The binder covers a stretch of loop and the helices beside it on a DUF6966 domain-containing protein from Gammaproteobacteria. This surface mixes exposed backbone and nonpolar side chains with a charged patch of two aspartates and an arginine. All structures and binding effects described here come from computation, not measurement.

The target sequence is: MKNVTLLISEIEKIIELLVSVGETNWVGSFNNFRQKLDSTNAENLETLRSEILRVYGGMGSFSDLVLYEQGQPMIKENQKLDELRTELFRILNDR

The starting design, a three-helix minibinder of 65 residues, is: SESERQFEEALRRFARLIRPAANAESAEYFLNKFFEKMGKRMTPEQLAEARRVLERLVEEKRKAE

Folding the sequences together gives this model.
């Protein structure tokens, strides 16, 4: 099973969720990752994995994102986001 | 320090989620998320400050119903 195929699939699920809730700040970044993965070769794959992993660290990181609307947390959507973030991290670290 | 700056920005970010929360239940959700995400990365002093700041905001929501 190809890690790149799983990686693209997981990124697409994240994009779908973020679009569905109107969270546009991260959609651009994940679309860029997907486009790069579609055109990447073996030489560039490790660099791209490192770029994607950087969204998990630092201030304002993807890990800190909480989905909400009109002052209310989107409970089911946050649960799904937690699941997708965890799986993406697992895929990124699976060599 | 970089660690203090990151803590202060995270604290400020979650205060900005809690202050306009629709009700106390929503504010408690955001509070719990802060400690879930940040709890193991805080010193005892930072933990005490975060509790003081964020729990006060949640209590203000409880009083307002």
């Amino acid at each position: 099973m190809k890690n790149v195929t799983l990686l693209i699939s997981e990124i697409e699920k994240i994009i779908e969720l973020l679009v569905s809730v109107g969270e546009t700040n991260w959609v651009g970044s994940f679309n860029n990752f997907r486009q790069k993965l579609d055109s990447t070769n073996a030489e560039n794959l490790e660099t791209l994995r490192s770029e994607i992993l950087r969204v998990y660290g630092g201030m304002g990181s993807f890990s800190d994102l909480v989905l909400y609307e009109q002052g209310q947390p989107m409970i089911k959507e946050n649960q799904k986001l937690d699941e997708l973030r965890t799986e993406l991290f697992r895929i990124l670290n699976d060599r | 320090s970089e660690s203090e700056r990151q803590f202060e920005e995270a604290l400020r970010r979650f205060a900005r989620l809690i202050r306009p929360a629709a009700n106390a239940e929503s504010a408690e959700y955001f509070l719990n998320k802060f400690f879930e995400k940040m709890g193991k990365r805080m010193t005892p002093e930072q933990l005490a400050e975060a509790r003081r700041v964020l729990e006060r905001l949640v209590e203000e929501k409880r009083k307002a119903e």

Each mutant is built on the best design so far, called the baseline, and compared with it.

## Position 33

What happens on changing the binder's lysine 33 to tyrosine, in helix 2, where it forms a salt bridge with target Asp82?

Predicted binding is stronger, and this mutant becomes the baseline. Tyr33 lies against target Leu65, Val66 and Asn78, and hydrogen bonds to the Leu65 backbone and to Arg85. A ring with a polar tip seems to suit this half-polar site, outweighing the loss of the old bridge and of polar contacts from binder Lys37 and Arg41.

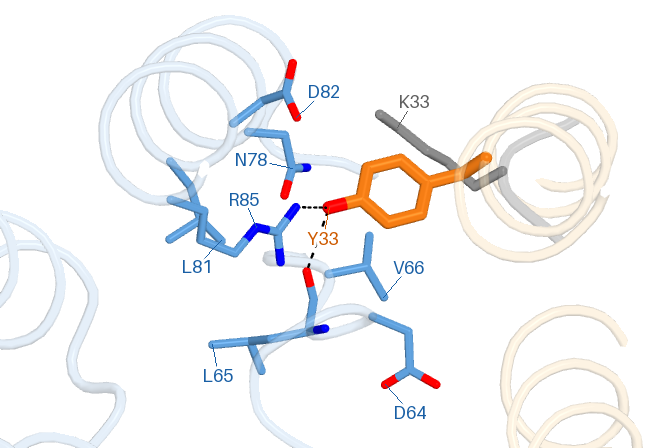
Lysine 33 (gray, old) to tyrosine (orange, new), with target residues in blue, including Leu65, Asp82 and Arg85. These views use one predicted model apiece and draw its polar contacts as dashes; only those that persist from model to model count as bonds in the text.

## Position 41

Further along helix 2, Arg41 rests against target Gly58. What comes of switching arginine 41 to aspartate?

The mutant ranks far worse, and no reliable bound arrangement emerges. A short, negative side chain may be repelled by the nearby target Asp64.

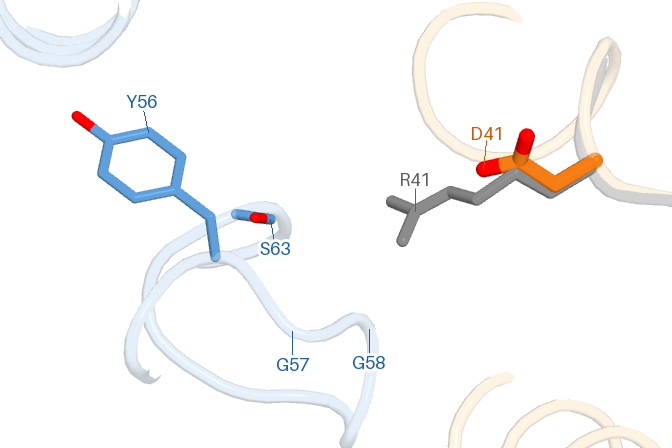
Arginine 41 to aspartate, overlaid on the baseline pose near target Gly58 and Ser63.

## Positions 20 and 26

Binder Pro20 grazes target Gly71, while binder Ser26 skims Gly71, Gln72 and Pro73. How does changing proline 20 to leucine and serine 26 to tyrosine play out?

The pair underperforms in silico by a wide margin. Leu20 remains peripheral and Tyr26 settles against target Gln72 and Pro73, but binder Arg13 loses its salt bridge to target Asp64. Neither edit can be blamed alone.

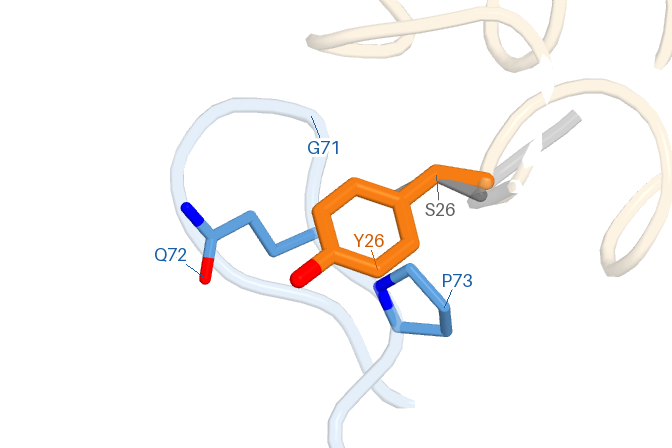
Serine 26 to tyrosine, beside target Gly71, Gln72 and Pro73.

## Position 21

In the loop after the binder's first helix, Ala21 just reaches target Gly71. Does changing alanine 21 to threonine matter?

Predicted binding is much weaker. Thr21 hardly meets the target either, but its neighbor Ala22 loses a backbone hydrogen bond to target Gly71 and its contact with Gln72. The branched side chain may distort the loop, a cost that new contacts from binder Ser26 and Arg41 apparently cannot repay.

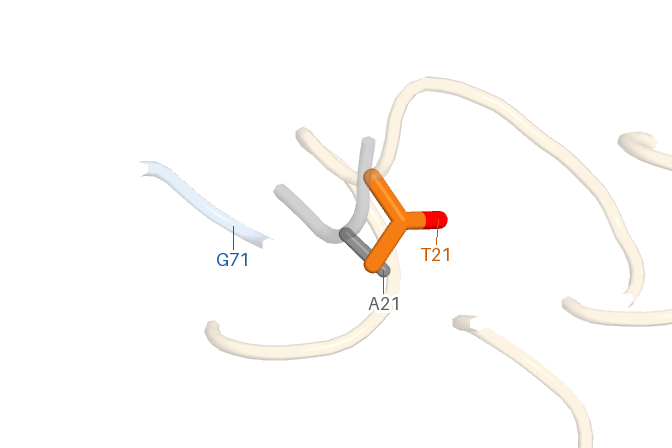
Alanine 21 to threonine, next to target Gly71.

## Positions 17 and 29

Binder Leu17 leans on target Tyr68, and binder Tyr29 on target Pro73 and Ile75. What about leucine 17 to tryptophan together with tyrosine 29 to isoleucine?

This mutant ranks far worse, and its placement is uncertain. Tryptophan may be too bulky, or isoleucine may cover the proline less well than a flat ring.

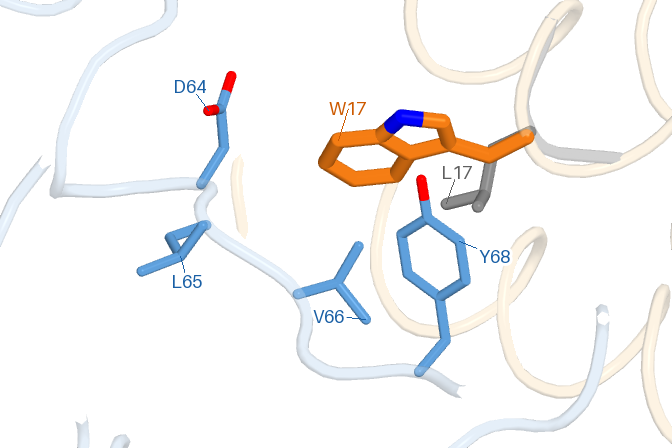
Leucine 17 to tryptophan, overlaid on the baseline pose near target Val66 and Tyr68.

## Position 37

Lys37, in binder helix 2, pairs with target Asp82 while sitting near the positive Arg85. What is the effect of changing lysine 37 to histidine?

The edit is predicted to impair binding severely, leaving no dependable model of the complex. Shorter and mostly uncharged, histidine probably cannot maintain the salt bridge.

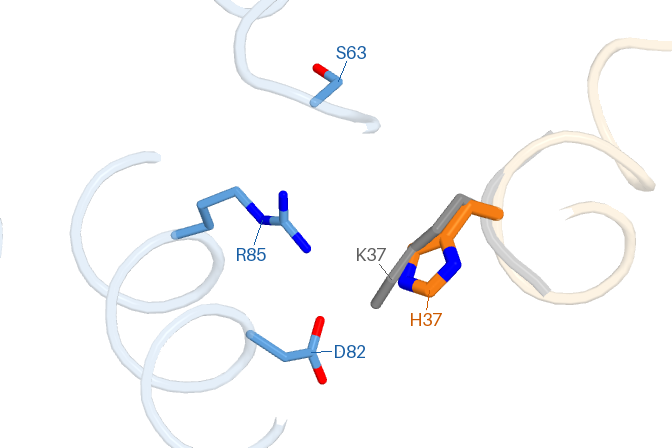
Lysine 37 to histidine, overlaid on the baseline pose with target Ser63, Asp82 and Arg85.

## Positions 13 and 14

In binder helix 1, Arg13 touches target Gly60 and pairs with Asp64, while Phe14 covers target Val66. What follows from arginine 13 to asparagine plus phenylalanine 14 to histidine?

Predicted binding is far weaker, with no trustworthy pose. Removing a charge and making a hydrophobic contact more polar could each contribute.

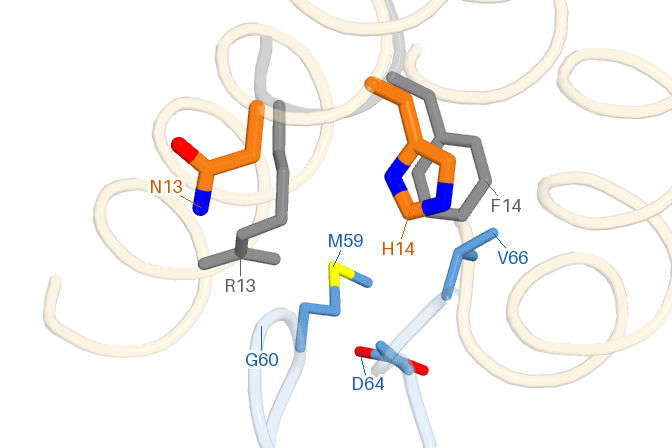
Arginine 13 to asparagine and phenylalanine 14 to histidine, near target Gly60, Asp64 and Val66.

## Positions 9 and 30

Binder Glu9 has no lasting partner on the target, whereas Phe30, in helix 2, nestles among target Val66, Tyr68, Gly71 and Pro73. How do glutamate 9 to valine and phenylalanine 30 to threonine fare?

Together they rank far worse, and the binder cannot be placed with confidence. The lost ring is the likelier cause, though this mutant does not separate the edits.

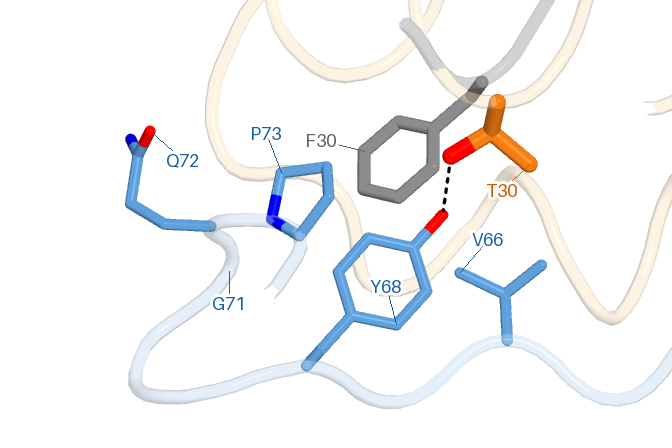
Phenylalanine 30 to threonine, among target Val66, Tyr68 and Pro73.

## Positions 20 and 63

Pro20 ends binder helix 1, brushing target Gly71, and Lys63 in helix 3 makes no consistent target contact. What do proline 20 to glycine and lysine 63 to arginine do?

The mutant outperforms the baseline in silico, and both edits carry forward. Gly20 still only brushes the target and Arg63 finds no steady partner, so the contacts do not explain the gain.

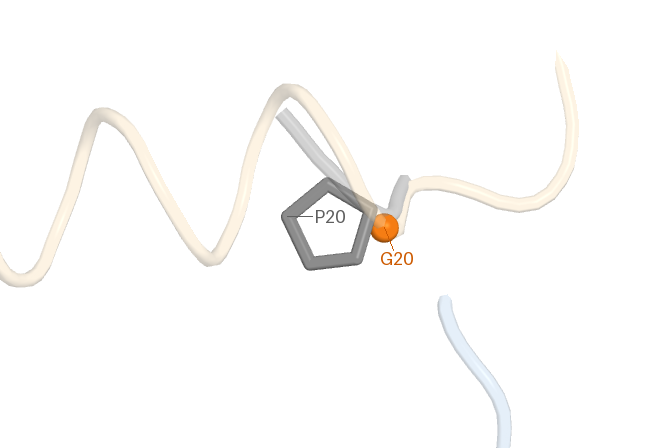
Proline 20 to glycine, with no target residue close enough to draw.

## Position 17

Binder Leu17 sits against target Tyr68. What happens on shortening leucine 17 to valine?

Predicted binding is about the same, and the baseline keeps leucine. Val17 still reaches the target's ring, suggesting that either modest aliphatic side chain will serve.

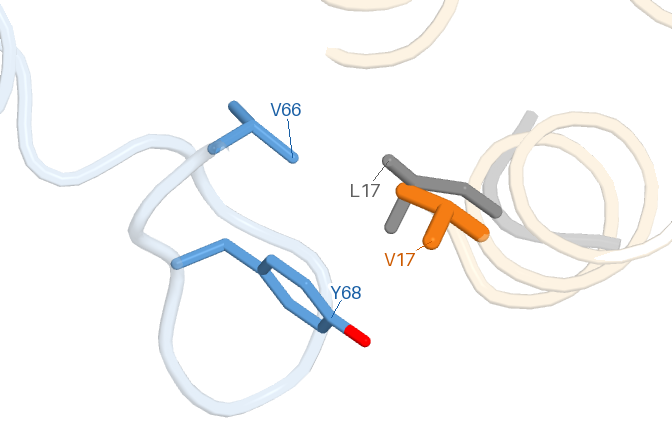
Leucine 17 to valine, beside target Val66 and Tyr68.

## Position 30

The ring of binder Phe30 spans target Val66, Tyr68, Gly71 and Pro73. How does phenylalanine 30 to valine compare?

It ranks far worse and yields no convincing complex. This edit stands alone, so hydrophobicity by itself seems insufficient: bridging the target loop probably takes a broad ring.

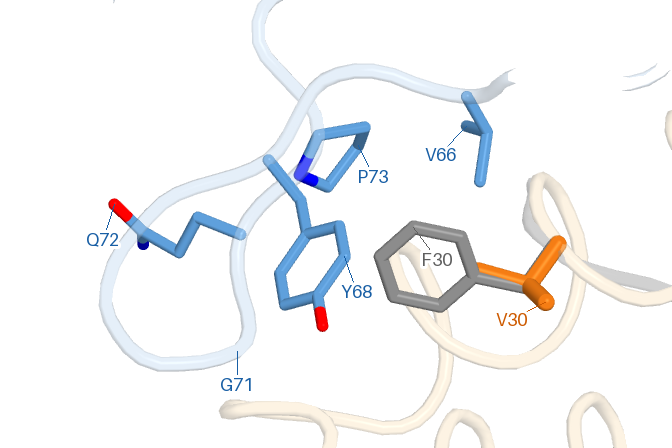
Phenylalanine 30 to valine, overlaid on the baseline pose with target Val66, Tyr68 and Pro73.

## Positions 30 and 33

Binder Phe30 covers that same loop, and binder Tyr33 hydrogen bonds to target Leu65 and Arg85. What results from phenylalanine 30 to tyrosine with tyrosine 33 to asparagine?

Predicted binding is much weaker, and the binder sits differently. Tyr30 touches target Val66 and hydrogen bonds to the Asn78 backbone, while Asn33 meets target Val66 and hydrogen bonds to Tyr68. These contacts appear to be poor substitutes, though either edit could drive the shift.

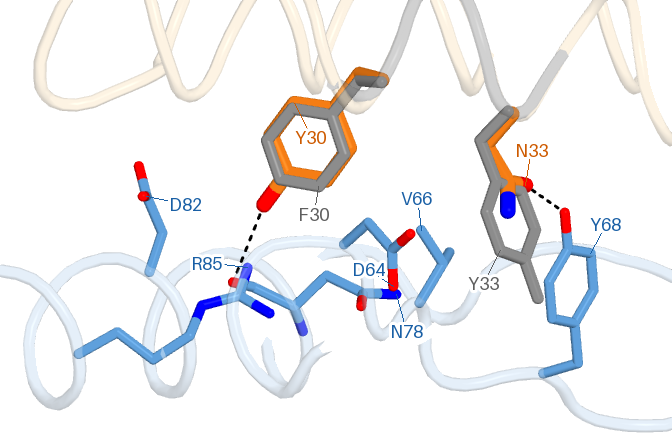
Phenylalanine 30 to tyrosine and tyrosine 33 to asparagine, with the old binder overlaid on the new pose near target Val66, Tyr68 and Asn78.

## Positions 21 and 33

Binder Ala21 lightly touches target Gly71, and binder Tyr33 engages target Leu65, Val66, Asn78 and Arg85. What of alanine 21 to isoleucine alongside tyrosine 33 to arginine?

The mutant heavily underperforms in silico, with its pose unresolved. Arginine would bring a positive charge toward target Arg85, and isoleucine, branched like threonine, may strain the binder's loop.

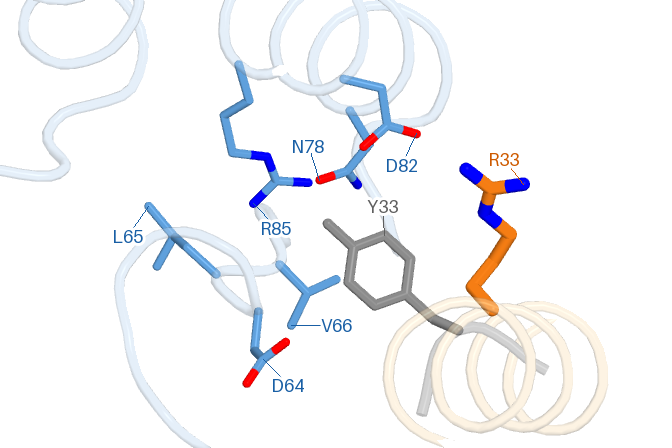
Tyrosine 33 to arginine, overlaid on the baseline pose near target Leu65, Asn78 and Arg85.

## Positions 37 and 46

Binder Lys37 now touches target Asp64 as well as pairing with Asp82, and Gln46 in helix 3 scarcely reaches target Met59. Where do lysine 37 to arginine and glutamine 46 to methionine lead?

They are predicted to improve binding, and both join the baseline. Arg37 keeps the lysine's contacts and adds a hydrogen bond to the target's Ser63 backbone, while Met46 presses against target Met59. Arginine's extra hydrogen bond donors and methionine's nonpolar surface may both help.

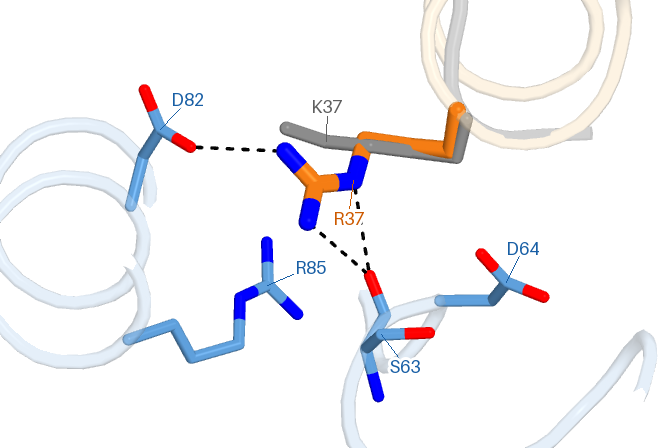
Lysine 37 to arginine, with target Ser63, Asp64, Asp82 and Arg85.

## Positions 7 and 37

Phe7 in binder helix 1 contacts target Met59, and binder Arg37 links target Ser63, Asp64 and Asp82. How does the design respond to phenylalanine 7 to leucine and arginine 37 to alanine?

It ranks far worse, without a credible pose. Alanine cannot make arginine's polar contacts, and leucine may cover the methionine less fully.

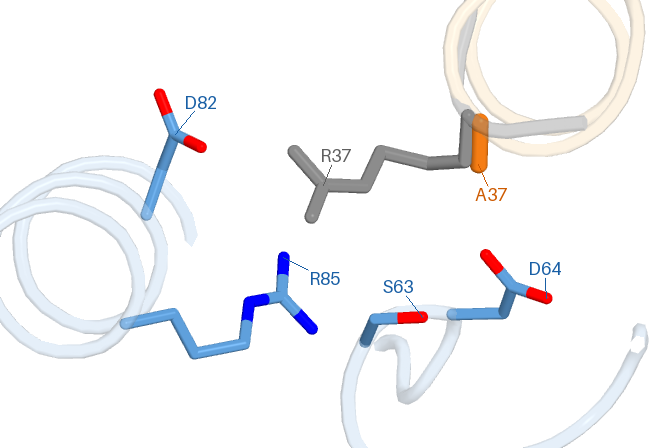
Arginine 37 to alanine, overlaid on the baseline pose near target Ser63, Asp64 and Asp82.

## Position 14

Binder Phe14 reaches from helix 1 to target Val66. What does changing phenylalanine 14 to isoleucine bring?

Predicted binding is weaker. Ile14 makes no stable target contact, probably because it is too short, and binder Gln6 loses touch with target Gly58.

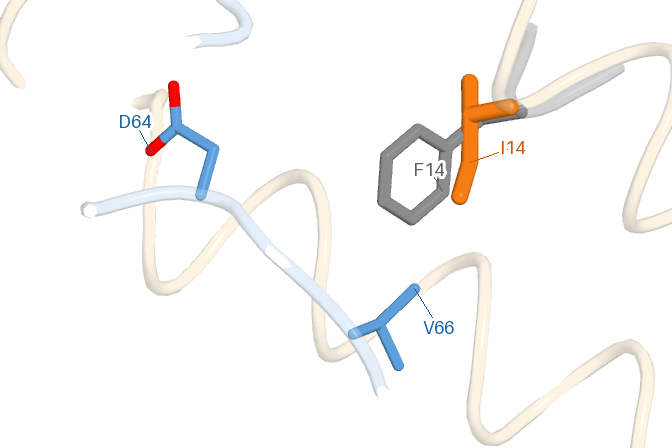
Phenylalanine 14 to isoleucine, near target Asp64 and Val66.

## What the predictions favor

The best design ranks far better than the start and carries Gly20, Tyr33, Arg37, Met46 and Arg63. Its sequence is: SESERQFEEALRRFARLIRGAANAESAEYFLNYFFERMGKRMTPEMLAEARRVLERLVEEKRRAE

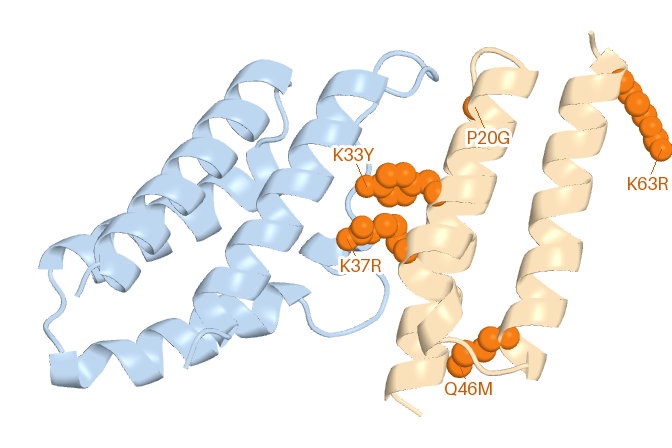
The final complex, with the target pale blue, the binder pale orange and side chains that differ from the start as orange spheres.

The predictions favor an interface centered on binder helix 2. It takes phenylalanine at 30 to span the target loop, tyrosine at 33 to combine packing with hydrogen bonds, and long positive side chains at 37 and 41 to face target Asp82 and Asp64.

Around that core, the favored binder has phenylalanine at 14 for target Val66, leucine or valine at 17 for target Tyr68, and alanine at 21, beside the backbone bond to target Gly71. Binder Tyr29 on target Pro73, and binder Phe7 and Met46 on target Met59, add nonpolar contact, though none is tested alone.

The predictions argue against smaller side chains at 14 and 30, branching at 21, removing the charge at 37 and reversing it at 41.